Student: How does a small protein hold a surface where greasy and aromatic side chains sit among several acidic ones? The target is a fibronectin type-III domain-containing protein from Cystobacterineae, and the binder is an 87-residue minibinder.
Target sequence: MVDLAEGAHTWRVTACDASAQCTSSVWASFSVDLQAPTAPFLLAPSLEEVVWENPLYIFEWVPAYDAQHYVQYTVVIDDQEYAVSNSDSVLYLEEFLDYVEHTWFVRACDLAGNCTDSPSQVFTIQPYIK
Starting binder sequence: DEKIITITAPDGVELEVRVRVLIFPGYPYGQVRASLYRNGQVTGRRSVYIDIPEELVNSTDPIDPNDVDVSVRIIDQDGNVYDVDIN

Predicted starting complex, target first:
């Protein structure tokens, strides 16, 4: 299998007889288009959402589309990367998060390694004090 | 138990805001989750937190969204802003 870069490519056929006389076809061209997935849309926590302290945090997004059908997600929270199971659009996080503002985004990659990041989005964890 | 509120997008399409109240066993609060649907697909969401009565902290019964009085601001995929009164 030959890995071709994106863009226009050319090829031709050369036929030769036993006397080493050769004739080549005209050049033919074709194009390879290696398009990244669409950007995911972040659902929860939404922009500037205040989230109350919880043993389990849930991060959800609208899935990206890719022509190759397979998108793998990485959730990035404050520069920590969390791998997500294939095709899931949710991360369940059982970790402590400080009572401050946090930033998150989702990276969508196809199997060829083309990636698109969502815009970053902020949320705040608040302690529950009753 | 889900409450459905109909609102209208700027382009005239009717949207559904689907509201549920989530309970976290052992915690004295709930999460009012409002999800915005366009043509059957979620396009925005916002949650707010409420205190719940102590007798319900470990209940398995769902909280009726009609019993909560909150407002939420939902921003959809196109950047449109919807201010929704749940009750």
């Amino acid at each position: 299998m030959v890995d071709l870069a994106e863009g226009a490519h050319t090829w031709r056929v050369t036929a030769c007889d036993a006397s080493a006389q050769c004739t080549s076809s005209v050049w033919a061209s074709f194009s390879v288009d290696l398009q990244a997935p669409t950007a995911p849309f972040l659902l929860a926590p939404s922009l500037e959402e205040v989230v109350w302290e919880n043993p389990l945090y849930i991060f959800e997004w609208v899935p990206a589309y890719d022509a190759q059908h397979y998108v793998q997600y990485t959730v990035v929270i404050d520069d920590q990367e969390y791998a997500v199971s294939n095709s899931d659009s949710v991360l369940y996080l059982e970790e402590f998060l400080d009572y401050v503002e946090h930033t998150w985004f989702v990276r969508a990659c196809d199997l060829a390694g083309n990636c698109t990041d969502s815009p970053s989005q902020v949320f705040t964890i608040q302690p529950y004090i009753k | 138990d889900e409450k459905i509120i109909t609102i209208t997008a700027p382009d005239g399409v009717e949207l559904e805001v689907r509201v549920r109240v989530l309970i976290f066993p052992g915690y004295p609060y709930g999460q009012v989750r409002a999800s915005l649907y366009r043509n059957g697909q979620v396009t925005g969401r916002r949650s707010v937190y409420i205190d719940i009565p102590e007798e319900l902290v470990n209940s398995t019964d769902p909280i009726d969204p009609n019993d909560v009085d909150v407002s939420v601001r939902i921003i959809d995929q196109d950047g449109n802003v919807y201010d929704v009164d749940i009750n």

Tutor: That mixture is the problem. The target offers Phe41, Leu43, Trp52, Pro55 and Tyr128 for packing, but Glu48, Glu49, Glu53 and Glu60 lie among them, along with strand backbone that can hydrogen-bond. A binder must cover the greasy parts without leaving polar groups unsatisfied. Everything here, structures and binding outcomes alike, comes from computation, not from experiment. Each trial starts from the best design so far, and a replacement is kept only if the prediction improves.

Student: The first trial is Val42 to Asp, on the binder's strand 4. What is its impact on binding strength?

Tutor: Predicted binding strength decreases by a large margin, so Val42 stays. Val42 rests against the target's Leu43, one greasy side chain against another. With Asp, the model finds no placement it can trust, so there are no new contacts to read. The likely reason is that a charged group is a poor partner for Leu43.

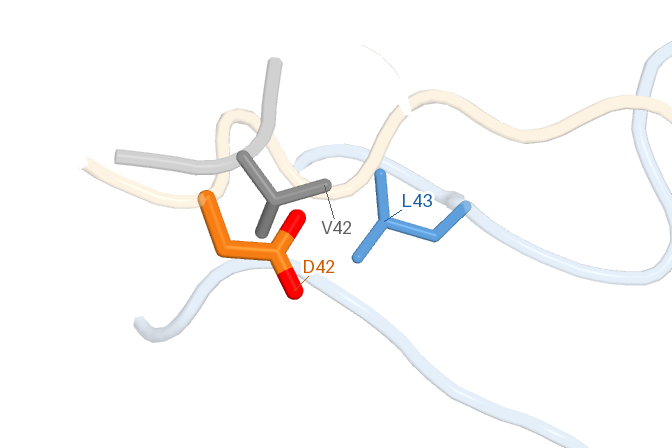
Val42 to Asp beside the target's Leu43, the variant laid onto the earlier design's pose, with the old side chain gray, the new one orange and target residues blue. In every panel, a dashed line is a polar contact in that particular model; the text counts only contacts that most of the models share.

Student: Next, Gly44 to Ser, two residues along the same strand. Is it an upgrade?

Tutor: No, a large downgrade by prediction, and Gly44 stays. Glycine has no side chain, and here it only grazes the target's Phe41 and Leu43. The Ser version has no reliable modelled position. Perhaps there is little room for even a small, polar addition this close to two greasy residues.

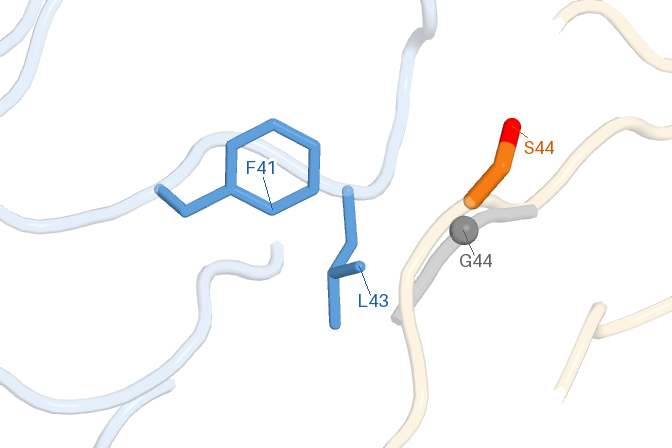
Gly44 to Ser, near the target's Phe41 and Leu43.

Student: Now Tyr29 to Gln, on strand 3. Is binding lost?

Tutor: Yes, predicted binding declines sharply, and Tyr29 stays. Tyr29 does two jobs: its ring lies against the target's Trp52 and Tyr128, while its side chain hydrogen-bonds to the backbone of Glu53 and to Asn54. The Gln variant gives no dependable pose. Gln is polar but has no aromatic ring, which probably matters between two aromatic residues.

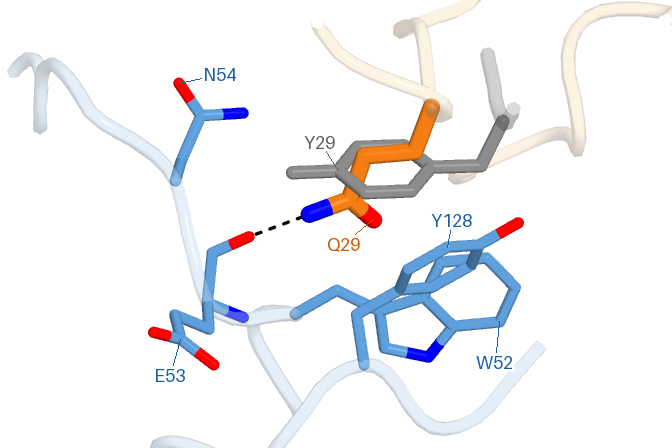
Tyr29 to Gln, with the target's Trp52, Glu53, Asn54 and Tyr128.

Student: What does Tyr49 to Asn, on strand 4, do to binding strength?

Tutor: Predicted binding strength increases, and Asn49 is carried forward. Tyr49 sits against the target's Val51 and Trp52. Asn49 still touches Trp52 and adds a side-chain hydrogen bond to the backbone of Val50. Elsewhere, Tyr29 loses its bond to Asn54 and Arg45 loses a backbone bond to Ser46. A plausible reading is that a small polar amide suits the exposed strand backbone here better than a large ring does.

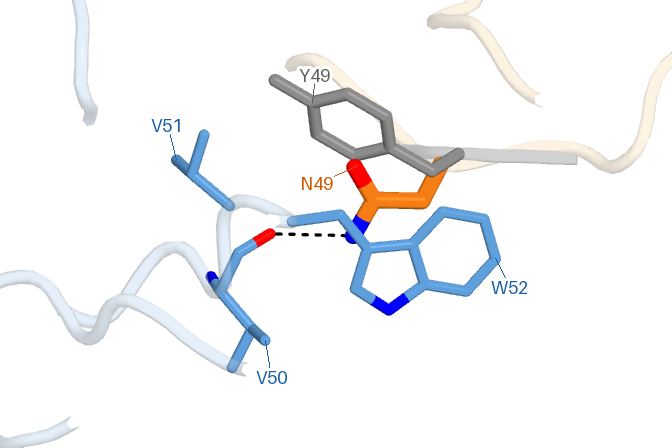
Tyr49 to Asn, with the target's Val50, Val51 and Trp52.

Student: Is Asn66 to Ser, in a loop, an upgrade?

Tutor: No, more of a sidegrade: the prediction hardly moves, and Asn66 stays. Neither Asn66 nor Ser66 holds any steady contact with the target. Swapping one small polar residue for another away from the interface would be expected to matter little.

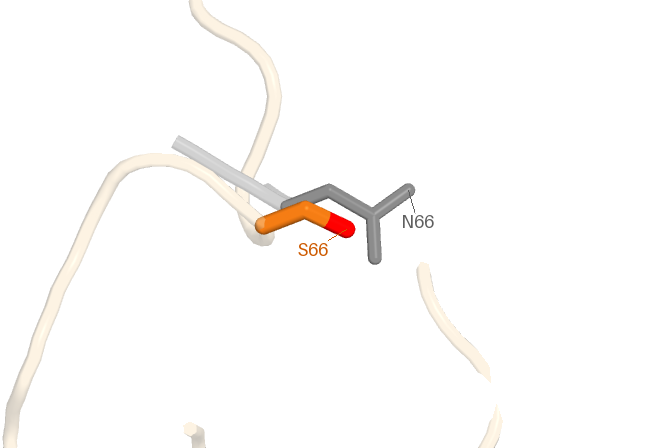
Asn66 to Ser, with no target residue close enough to be drawn.

Student: Arg45 to Glu reverses a charge on strand 4. Is binding lost?

Tutor: No, it's gained, according to the prediction, and Glu45 is carried forward. Arg45 touches the target's Leu43 and forms a salt bridge with Glu60. Glu45 touches Leu43, Ala44 and Glu60, but puts like charge near Glu60. Meanwhile the binder's Arg20 picks up a salt bridge with Glu60, and Phe24 trades Asn54 for Pro55 and Leu56. Arg46 loses its bond to Ser46. Arg20 may offset the lost charge pairing, but the contacts don't fully explain the gain.

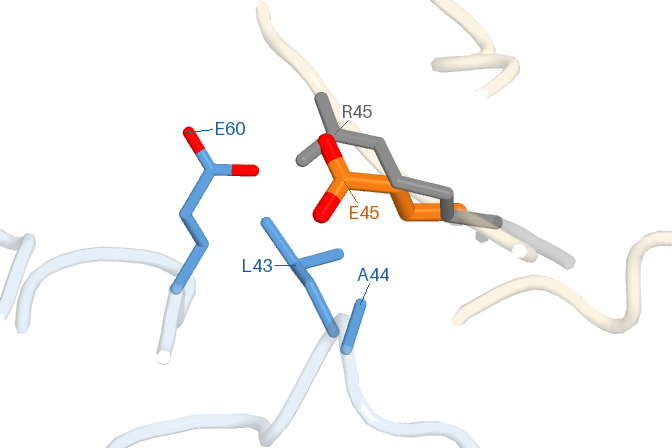
Arg45 to Glu, with the target's Leu43, Ala44 and Glu60.

Student: What is the impact of Ser47 to Lys, also on strand 4?

Tutor: Predicted binding strength falls by a large margin, and Ser47 stays. Ser47 bonds to the target's Glu49 twice, once through its backbone and once through its side chain. Lys carries a charge opposite to that of Glu49, yet the model cannot place the variant with any confidence. Lys is much longer than Ser, so its bulk may not fit at this spot.

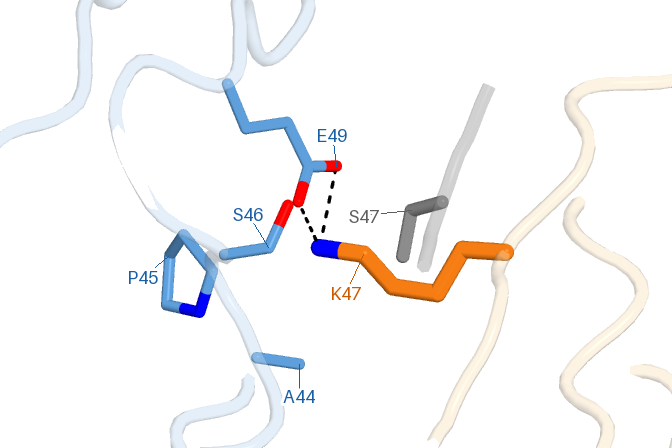
Ser47 to Lys, with the target's Ala44, Pro45, Ser46 and Glu49.

Student: Back to position 29, this time Tyr29 to Leu. Is it an upgrade?

Tutor: No, it is a large predicted downgrade, and Tyr29 stays. Tyr29 now touches the target's Trp52, Glu53 and Tyr128 and bonds to the backbone of Glu53. Leu29 keeps the contact with Trp52 and Tyr128 but cannot make that bond. The binder's Tyr27 bonds to the Glu53 backbone instead and reaches Asn54, while Ser47 loses its backbone bond to Glu49. Grease alone seems not to replace a ring with a hydroxyl.

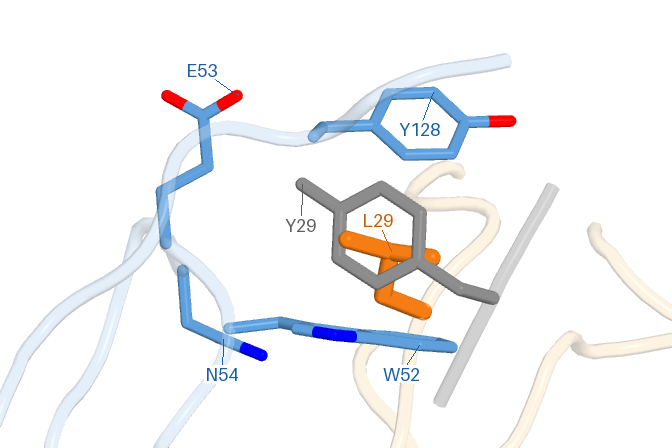
Tyr29 to Leu, with the target's Trp52, Glu53, Asn54 and Tyr128.

Student: Gln31 to Arg puts a positive charge on strand 3. Is binding lost?

Tutor: Yes, predicted binding declines, and Gln31 stays. Gln31 only brushes the target's Glu49 and Val51, whereas Arg31 forms a salt bridge with Glu49 and lies against Val51. Phe24 and Arg46 also gain contacts, with Asn54 and Ser46. But Arg20 loses its salt bridge with Glu60, and Arg33 loses Ala44 and its bond to the backbone of Ile58. The new charge pair may simply cost more than it brings.

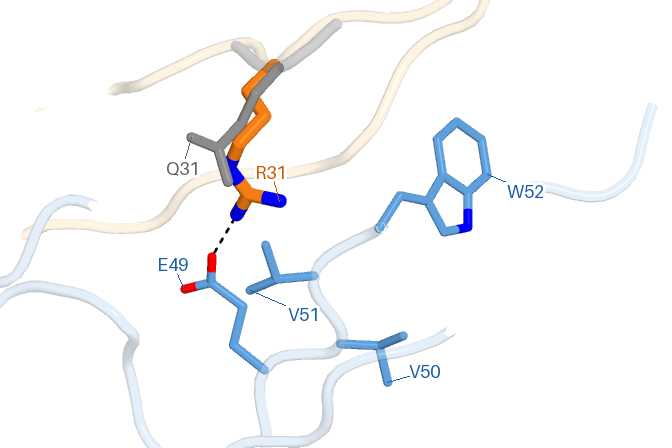
Gln31 to Arg, with the target's Glu49, Val50, Val51 and Trp52.

Student: Two replacements come together here: Phe24 to Asn in a loop, and Val57 to Ala on the helix. What happens to binding strength?

Tutor: Predicted binding strength increases, and both are carried forward. Phe24 lies against the target's Pro55 and Leu56. Asn24 keeps Pro55, gives up Leu56 and hydrogen-bonds to Asn54. Position 57 has no steady target contact before or after. Asn24 offers a polar partner for Asn54, which may help, but no trial separates the pair, so neither can claim the gain.

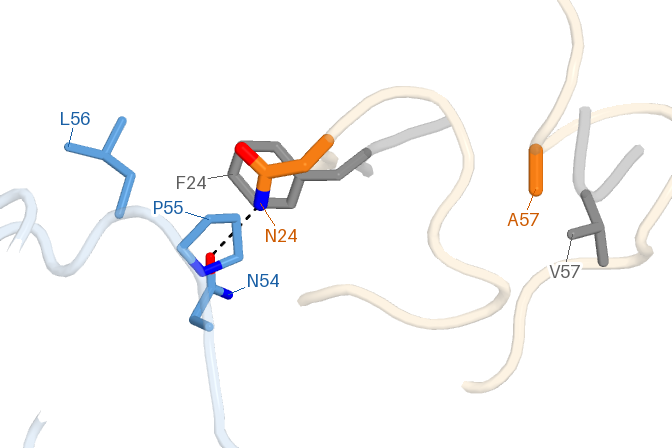
Phe24 to Asn and Val57 to Ala, with the target's Asn54, Pro55 and Leu56.

Student: Is Tyr29 to Ala an upgrade?

Tutor: No, the prediction is a large downgrade, and Tyr29 stays. Ala29 still touches the target's Trp52 and Tyr128, and its backbone bonds to Asn54, but the side-chain bond to the Glu53 backbone is gone. The whole pose shifts. Tyr27 takes up contacts with Glu53 and Asn54, while Asn24 loses both of its partners and Arg46 its bond to the Leu47 backbone. Ala is probably too small to fill the space Tyr occupies.

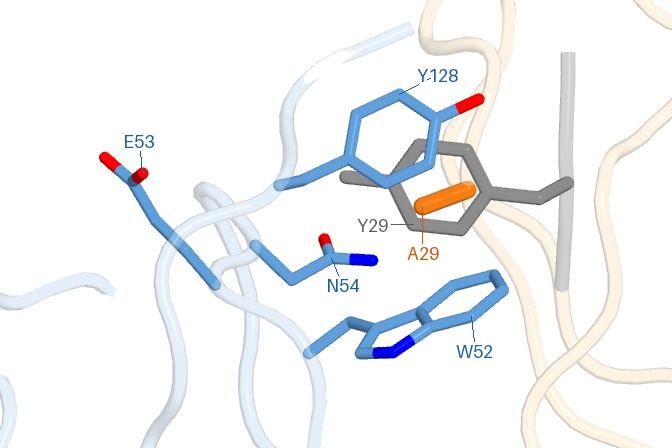
Tyr29 to Ala, the old binder laid onto the new pose, with the target's Trp52, Glu53, Asn54 and Tyr128.

Student: And Tyr29 to Asp: is binding lost?

Tutor: Yes, predicted binding drops steeply, and Tyr29 stays. Asp29 holds no steady contact with the target, and the pose shifts again. Asn24 loses Pro55, and Ser47 loses its backbone bond to Glu49. Asp is small and charged, so it would be expected to suit Trp52 and Tyr128 badly.

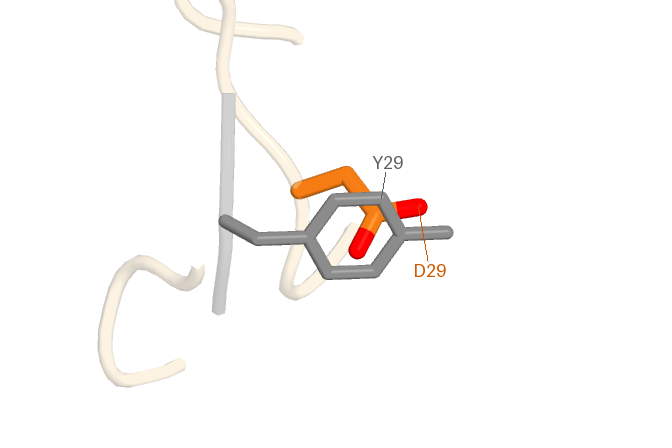
Tyr29 to Asp, the old binder laid onto the new pose, with no target residue close enough to be drawn.

Student: Another pair, both on strand 4: Glu45 to Asp and Arg46 to Ser. What is the impact?

Tutor: Predicted binding strength decreases, and both originals stay. Asp45 keeps the target's Leu43 but loses Ala44, with like charge still near Glu60. Arg46 bonds to Ser46 and to the Leu47 backbone and lies against Glu49; Ser46 of the binder makes only slight contact with the target's own Ser46. Gln31 gains a bond to Glu49, but Arg33 loses its contacts with Ala44 and Ile58. Both new side chains are shorter, which may limit their reach, though the trial cannot divide the blame.

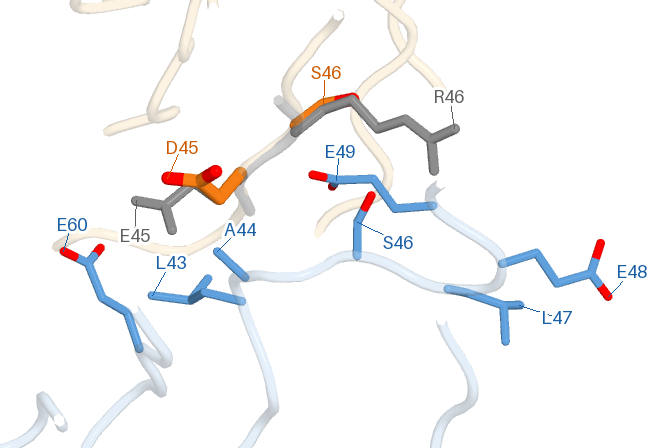
Glu45 to Asp and Arg46 to Ser, with the target's Leu43, Ala44, Ser46, Leu47, Glu48, Glu49 and Glu60.

Student: Is Tyr29 to Leu together with Gln31 to His an upgrade?

Tutor: No, a large downgrade by prediction, and Tyr29 and Gln31 stay. The model gives no trustworthy pose, so the new contacts cannot be read. Leu29 alone already did badly in an earlier version of the design, and losing the Tyr hydroxyl and ring probably hurts here too. What His31 contributes remains unknown.

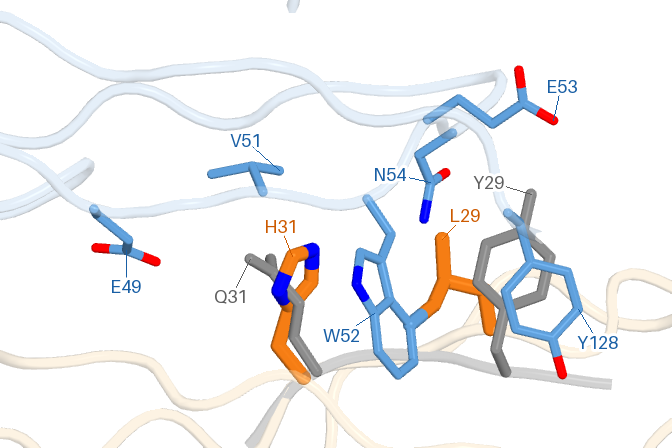
Tyr29 to Leu and Gln31 to His, with the target's Glu49, Val51, Trp52, Glu53, Asn54 and Tyr128.

Student: Asp76 to Leu, on strand 5, swaps charge for grease. Is binding lost?

Tutor: Yes, predicted binding declines heavily, and Asp76 stays. Asp76 only skims the target's Phe41, and Leu76 makes no steady contact at all. The pose shifts: Gln31 gains a bond to Glu49, but Arg46 loses Glu49 and the Leu47 backbone, and Ser47 loses its backbone bond to Glu49. Those losses fit a weaker interface, but the contacts don't show why this replacement sets them off.

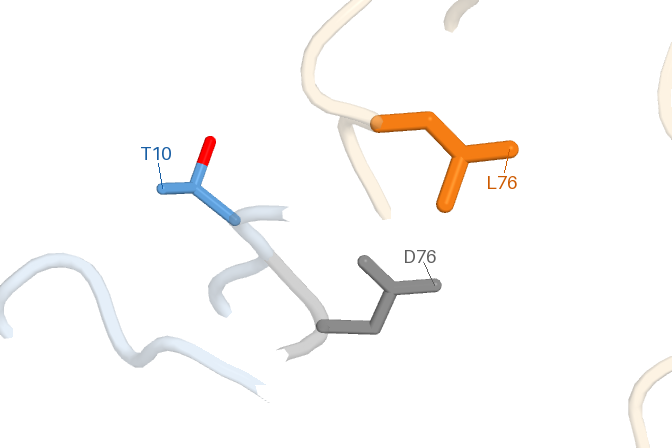
Asp76 to Leu, the old binder laid onto the new pose, with the target's Thr10.

Student: What does Arg46 to Gln do to binding strength?

Tutor: Predicted binding strength is essentially unaffected, so Arg46 stays. Gln46 keeps the hydrogen bond to the target's Ser46 but loses the bond to the Leu47 backbone and the contact with Glu49. Ser47 also loses its backbone bond to Glu49, while Gln31 gains a bond to that residue. Gln is still long and polar, which may be enough here.

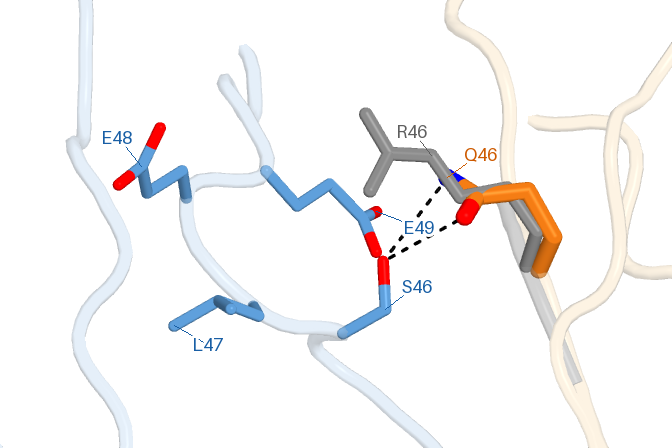
Arg46 to Gln, with the target's Ser46, Leu47, Glu48 and Glu49.

Student: Which design stands at the end, and what does it teach?

Tutor: The overall best is the start plus Tyr49 to Asn, Arg45 to Glu, Phe24 to Asn and Val57 to Ala. It is predicted to bind far better than the start.
Final binder sequence: DEKIITITAPDGVELEVRVRVLINPGYPYGQVRASLYRNGQVTGERSVNIDIPEELANSTDPIDPNDVDVSVRIIDQDGNVYDVDIN

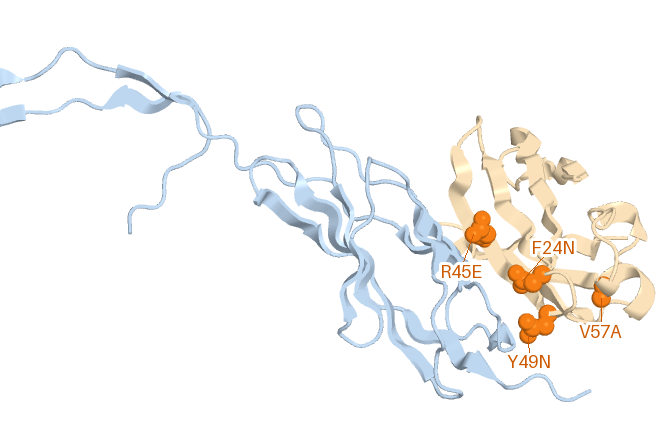
The whole final complex, target pale blue and binder pale orange, with the side chains that differ from the start as orange spheres.

Student: So what does this target want from a binder?

Tutor: The predictions favor an aromatic residue with a hydroxyl at position 29, against the target's Trp52, Tyr128 and the Glu53 backbone: Gln, Leu, Ala and Asp all fare far worse there. They favor a greasy residue at 42, facing Leu43, and nothing larger than Gly at 44, though each rests on a single test. At 47, small Ser is favored over long Lys.

Polar side chains do well at the edges. Asn at 49 reaches the Val50 backbone, and Asn at 24 reaches Asn54, though its benefit is not separated from that of Ala57. Position 46 accepts Arg or Gln; Ser was tried only alongside another replacement.

Be wary of simple charge matching. Glu at 45 is favored over Arg despite nearby Glu60, and Arg at 31 is disfavored despite its salt bridge with Glu49. Avoid charge against Leu43 or the Trp52 and Tyr128 pair, and leave Asp76 alone, even though its contacts don't explain its importance.